Q: What is the starting design, and how does it sit?

The target, ribosomal protein L29 from Desulforamulus: MSLTSEELREAMFRTRLEVFELMYQLRITTDPLERKSIKIRIKTLQRLHYWQIRQLQHLEEQECPLNK

The starting antibody Fv: VH: QVQLKESGPGLVAPSQSLSITCTVSGFSLRNYFFHWVRQPPGKGLEWLGVIPSPDRTYYNSALMSRVSISKDNSKSQVFLKMKSLQTDDTAMYYCARDDLDSKGFRFTLEYWGQGTSVTVSS VL: QAVVTQESALTTSPGETVTLTCRSSTGAITTDNHPNWVQEKPDHLFTGLIGGTSDRLPGVPARFSGSLIGDKAALTITGAQTEDEAIYFCALATFNNIVFGGGTKLTVL

Predicted complex (target, then binder):
Amino acid sequence: MSLTSEELREAMFRTRLEVFELMYQLRITTDPLERKSIKIRIKTLQRLHYWQIRQLQHLEEQECPLNK
Amino acid sequence: QVQLKESGPGLVAPSQSLSITCTVSGFSLRNYFFHWVRQPPGKGLEWLGVIPSPDRTYYNSALMSRVSISKDNSKSQVFLKMKSLQTDDTAMYYCARDDLDSKGFRFTLEYWGQGTSVTVSS
Amino acid sequence: QAVVTQESALTTSPGETVTLTCRSSTGAITTDNHPNWVQEKPDHLFTGLIGGTSDRLPGVPARFSGSLIGDKAALTITGAQTEDEAIYFCALATFNNIVFGGGTKLTVL
Repeated sequence: MSLTSEELREAMFRTRLEVFELMYQLRITTDPLERKSIKIRIKTLQRLHYWQIRQLQHLEEQECPLNK
Repeated sequence: QVQLKESGPGLVAPSQSLSITCTVSGFSLRNYFFHWVRQPPGKGLEWLGVIPSPDRTYYNSALMSRVSISKDNSKSQVFLKMKSLQTDDTAMYYCARDDLDSKGFRFTLEYWGQGTSVTVSS
Repeated sequence: QAVVTQESALTTSPGETVTLTCRSSTGAITTDNHPNWVQEKPDHLFTGLIGGTSDRLPGVPARFSGSLIGDKAALTITGAQTEDEAIYFCALATFNNIVFGGGTKLTVL
């Protein structure tokens, strides 16, 4: 089952929210190893977010093919 | 078309509370973060807070005891409430949308409302 | 608490290149501060220009670019136009806040 553009936007929102909360945690975390772990998780989610942006562009082109 | 419009009381007496509503159109409210920002007359901008989700809010640390932000996805509305107003709370108050299409940035401030004027005076 | 400092005023002419800067009292600005640039035109018309240091937001003219220069964030207008006369704010993510600079009034004569 393929995602609609609205479903994908909801998934992107959840990804963005998790990144935002991790950046907040990073602000209050002082242990260098914990900070590194949080940064790695942020990077992983940012790569997912980049992939989601590309998928959204693809879906919106399919849903509105006359928009060039 | 993306639009944000603030509405508030205009004039408020000292020690009273403020409620401002930001009504959005042209997009789904549920998928975006929203910021509140104010600008006192002849001064710069002051960030008040952000609402990433209905149960998560983050506030300017200097104001967090007096500020509450909420949203109602079904009404396409975001709310700012402030208590214990004083004359130095006189300002233009703005809501701004944080763009989900950002490439993992912590925040963006792409679209702003026109603002609503609040004067705190006896 | 961070203090974010901008030039109070700059003057340029149509067709010239002008650079506005933004400095933080807490140290060098990096991409982790996620610098943003916002334009205020008369009657409280605010528009986002730049997010994430250098990314133009949708609909922003190509003459606007963002960068880091040394310890500062910068907004460069390449080939300024008369309609670029406005107040420009930078905003930075800091420890517990988003902090705006005082704004730069750009005059285009």

A: No binder here has been made or tested; all structures and outcomes are predictions. Numbering is sequential along each chain.

The heavy loops lie along a helical face of the target. Heavy F33, P52 and Y58 cover a hydrophobic strip of target F13, L17, F20 and Y24, while heavy R30, R56 and D98 form salt bridges with target E10, E21 and R16, respectively. Light F95 makes a backbone hydrogen bond with target R27.

Q: The first step is heavy Y58F/F105H. Y58 rests on target F20 and Y24, and F105 grazes target R16. What happens?

A: It ranks lower than the start, with no reliable pose. The lost hydroxyl or the more polar ring could be responsible.

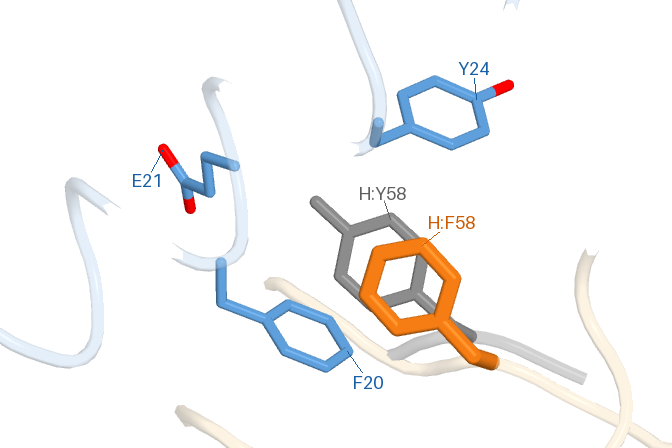
Heavy Y58F beside target F20, E21 and Y24, with the old side chain gray, the new orange and the target blue. Throughout, dashed lines are the polar contacts of just the one model drawn; the text counts only contacts that most of the models share.

Q: And heavy F33I/R56N? F33 lies against target F13, R16, L17 and F20; R56 pairs with target E21.

A: The ranking is essentially unchanged, so the start remains the working design. I33 touches only target F13, and N56 hydrogen-bonds to target E21. Heavy L100 gains contact with target R16 and L17, perhaps compensating for the missing ring.

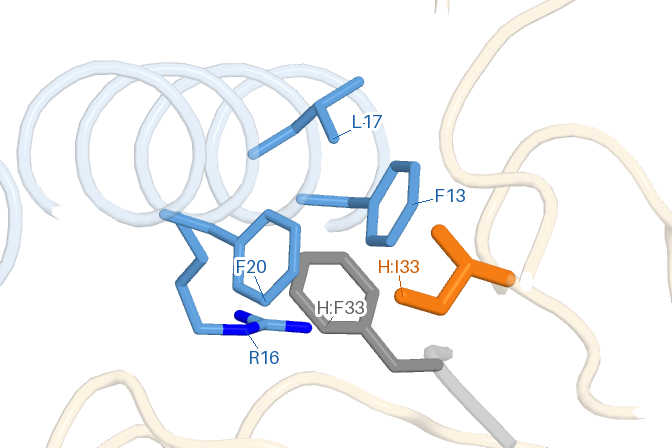
Heavy F33I with target F13, R16, L17 and F20.

Q: What about heavy F33N/F107Y, changing that same ring and one that brushes target R16?

A: This is predicted to bind worse, and its placement is uncertain. A polar asparagine probably suits the hydrophobic strip poorly, though F107Y may contribute.

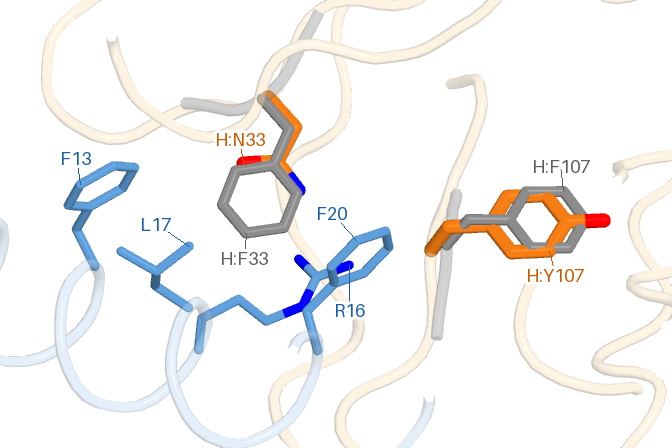
Heavy F33N/F107Y overlaid on the earlier pose, with target F13, R16, L17 and F20.

Q: In heavy P52E/S102A, the proline sits on target L17 and F20, and the serine makes a backbone hydrogen bond with target H49. The result?

A: It ranks lower, without a dependable pose. Alanine can still make backbone bonds, so the likelier cost is placing a charge against hydrophobic side chains.

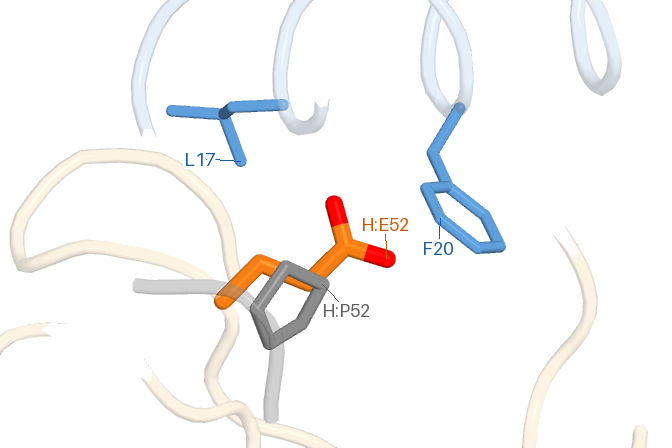
Heavy P52E with target L17 and F20.

Q: Take heavy N31H with light N96P. N31 leans on target E10, and N96 just reaches target R27.

A: The pair is predicted to bind better and becomes the working design. H31 lies against target R9, E10 and F13, hydrogen-bonding to E10. P96 has no steady contact, while light F95 trades its bond with target R27 for packing on target Y24. Histidine's broader polar ring plausibly helps, but neither substitution is isolated.

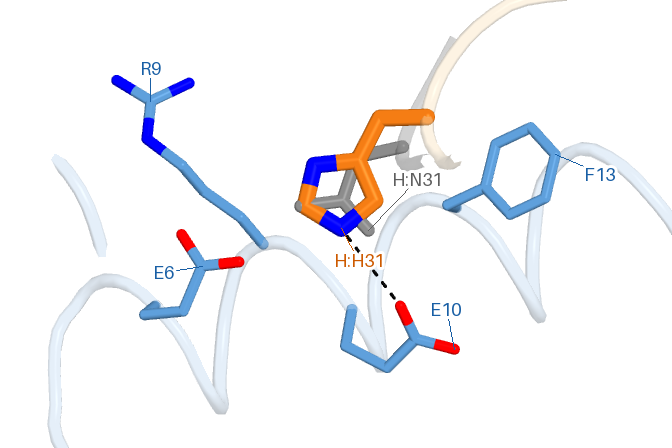
Heavy N31H with target E6, R9, E10 and F13.

Q: How does heavy R30N/Y32F fare? R30 pairs with target E10; Y32 skims target F13.

A: It ranks lower than the working design. N30 only grazes target E6 and F13, and F32 remains peripheral. Heavy L100 and F105 also lose their packing on target F20 and M23, respectively. Losing the salt bridge is a likely cost.

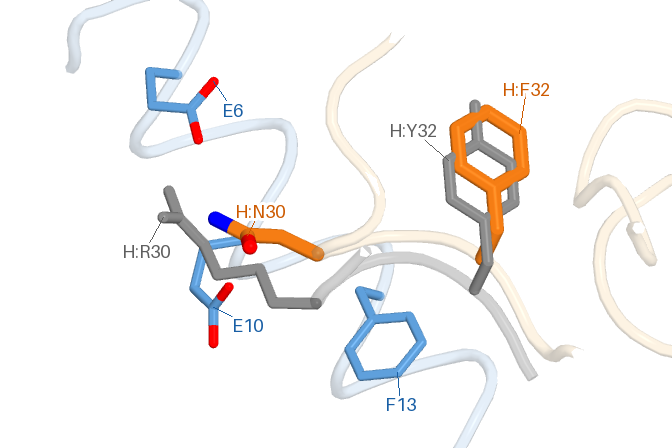
Heavy R30N/Y32F with target E6, E10 and F13.

Q: And heavy F33V/D99E? F33 now covers target F13, L17 and F20, while D99 hardly meets target R16.

A: Predicted binding is worse. V33 keeps only target F13, and heavy H31 loses its packing on target R9 and F13. E99 gains a backbone bond with target R16, and heavy P52 and L100 reach target L17. Shrinking position 33 may hurt, although isoleucine reached no further and was tolerated, so the contacts leave this unsettled.

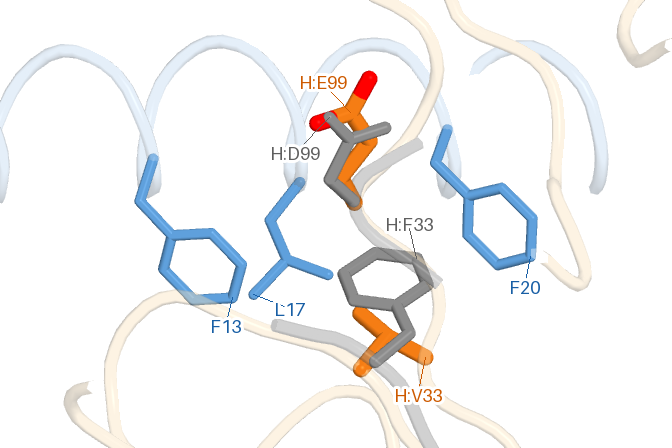
Heavy F33V/D99E with target F13, L17 and F20.

Q: Heavy Y32N/S102I changes two glancing contacts: Y32 with target F13, and S102 with target R16, H49 and I53. What follows?

A: The variant ranks lower. Neither new side chain packs closely, and the pose shifts. Heavy F33, D98 and D99 engage target R16, but heavy L100 leaves target F20, and light F95 leaves target Y24 and I28. The hydrophobic losses may outweigh the gains.

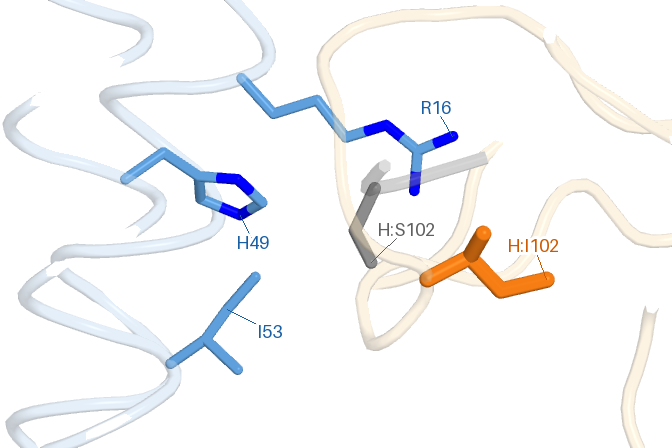
Heavy S102I with target R16, H49 and I53.

Q: What of heavy P52N/Y58I? Both original residues touch target F20, and Y58 also meets target Y24.

A: It is predicted to bind far worse, and no trustworthy pose emerges. Adding polarity and removing an aromatic ring beside the same phenylalanine probably undermines the hydrophobic contact.

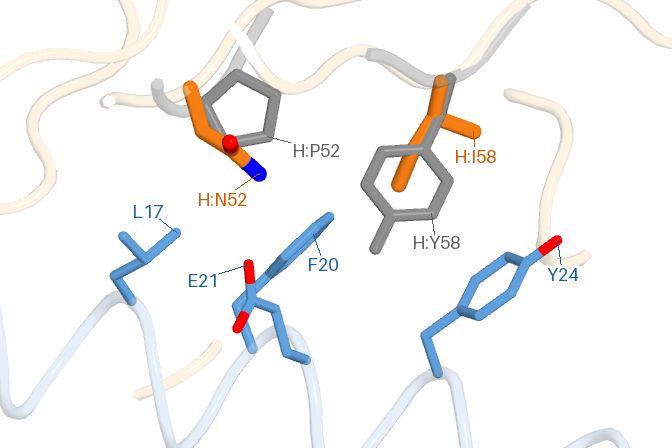
Heavy P52N/Y58I overlaid on the earlier pose, with target L17, F20, E21 and Y24.

Q: Heavy R30Y/D99E replaces the partner of target E10 and the aspartate skimming target R16. How does it rank?

A: Lower. Y30 merely brushes target E10 and F13, and E99 finds no steady partner. In a shifted pose, heavy V50 meets target F20 while light F95 leaves target Y24. Both replacements of R30 remove its charge, which suggests that the salt bridge matters.

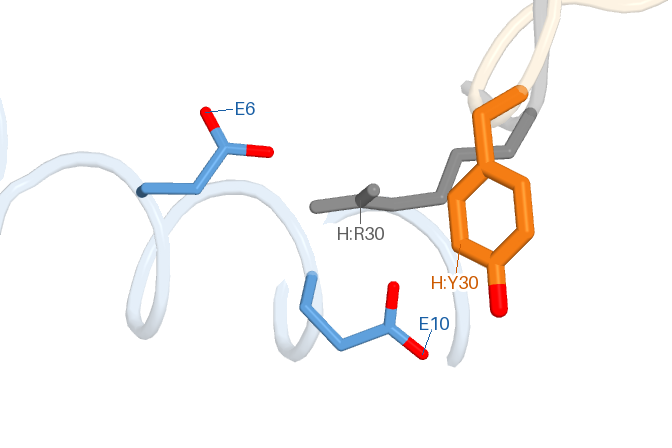
Heavy R30Y with target E6 and E10.

Q: Consider heavy P52L/D101R. P52 rests on target F20, and D101 has no lasting contact.

A: This ranks far higher and becomes the working design. L52 covers target L17 and F20. R101 lies along target I53 and L56 and forms a salt bridge with target E60. As the pose shifts, heavy S53 meets target L17 and heavy F33 and D98 engage target R16, though heavy H31, F33 and Y58 give up some packing.

Leucine suits the hydrophobic strip, and arginine offers a long stem with a charge complementary to glutamate. Either or both may explain the gain.

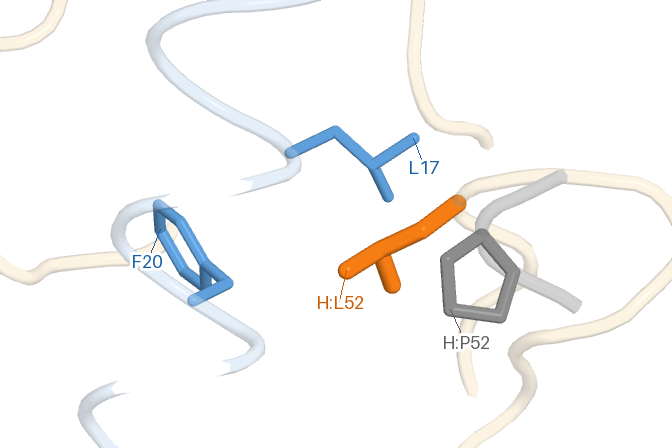
Heavy P52L with target L17 and F20.

Q: What if heavy L52Y/D98E alters that leucine on target L17 and F20, along with the aspartate paired with target R16?

A: Predicted binding is far worse, with the pose unresolved. Tyrosine may be too bulky here, or the longer glutamate may misplace its charge.

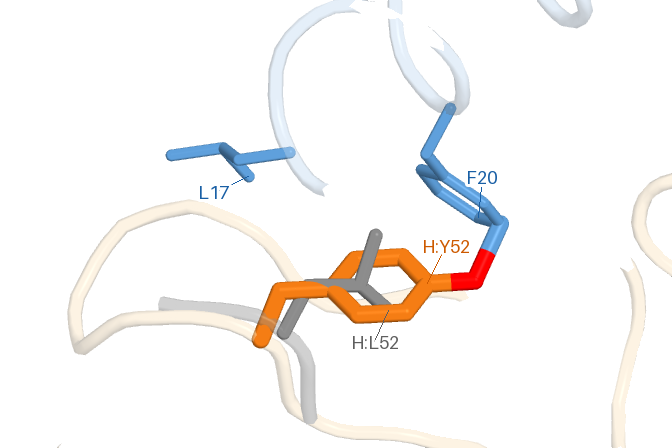
Heavy L52Y with target L17 and F20.

Q: And heavy L100G/F105L? L100 now packs against target R9 and M12, with a backbone bond to target H49. F105 contacts target V19, M23 and Q46.

A: It ranks far lower. G100 only grazes target R16 and H49, while L105 lies on target R16, V19 and H49. Despite some gains elsewhere, heavy H31, S53 and F107 lose packing on target E10, L17 and F20, respectively. Glycine removes hydrophobic surface and may loosen the loop, though the smaller residue at 105 could share the cost.

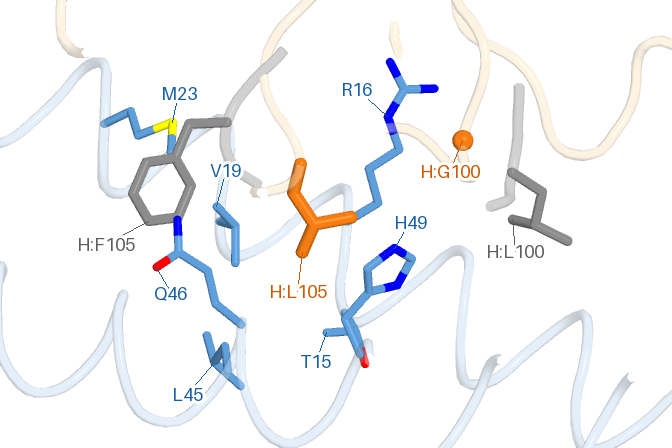
Heavy L100G/F105L with target R16, V19, M23, Q46 and H49.

Q: In heavy R101H/F107Y, the arginine touches target I53, L56 and E60, and the phenylalanine sits on target F20. What happens?

A: It ranks about level, and the working design stays. H101 keeps target I53 and L56 but loses the salt bridge; Y107 keeps target F20. Packing may matter more than charge at 101, unless the tyrosine offsets a loss.

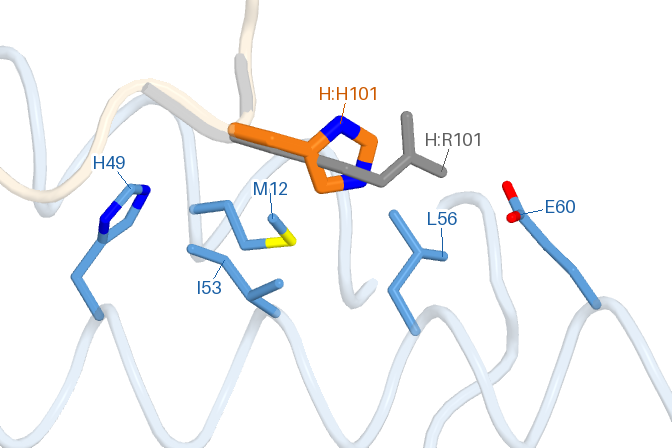
Heavy R101H with target I53, L56 and E60.

Q: How about heavy S28A/D99E? S28 brushes target E6, and D99 now makes a backbone bond with target R16.

A: The pair ranks higher and is carried forward. Both contacts persist, and the backbone bond with target H49 passes from heavy L100 to heavy S102. These small changes do not explain the gain. D99E also appeared in two lower-ranking pairs, so its own effect is unclear.

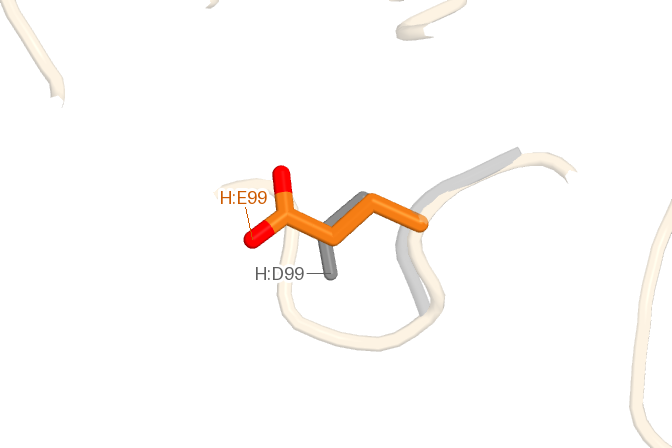
Close-up of heavy D99E, with no target residue near enough to draw.

Q: Which design is best overall?

A: That one, carrying heavy S28A/N31H/P52L/D99E/D101R and light N96P. It is predicted to bind far better than the start, with a confidently modelled interface.

Its sequence: VH: QVQLKESGPGLVAPSQSLSITCTVSGFALRHYFFHWVRQPPGKGLEWLGVILSPDRTYYNSALMSRVSISKDNSKSQVFLKMKSLQTDDTAMYYCARDELRSKGFRFTLEYWGQGTSVTVSS VL: QAVVTQESALTTSPGETVTLTCRSSTGAITTDNHPNWVQEKPDHLFTGLIGGTSDRLPGVPARFSGSLIGDKAALTITGAQTEDEAIYFCALATFPNIVFGGGTKLTVL

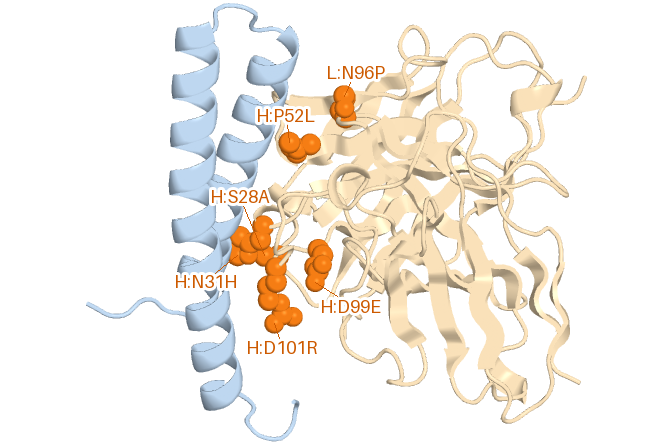
The final complex, with the target pale blue, the binder pale orange and side chains differing from the start as orange spheres.

Q: What does this target want from a binder?

A: The predictions favor hydrophobic cover over target F13, L17, F20 and Y24, supplied by heavy F33, L52, Y58 and F107 and light F95. Heavy L100 and F105 extend it to target M12 and V19. Around that core, they favor a positive heavy R30 and a polar ring at heavy 31 by target E10, and a short acidic heavy D98 at target R16. Heavy 101 suits a side chain that reaches target L56, with the salt bridge to target E60 apparently optional.

They disfavor polar residues at heavy 33 and 52, a bulky ring at heavy 52, replacing heavy Y58, removing the charge at heavy 30, and glycine at heavy 100. Every substitution came in a pair, so each preference remains an inference.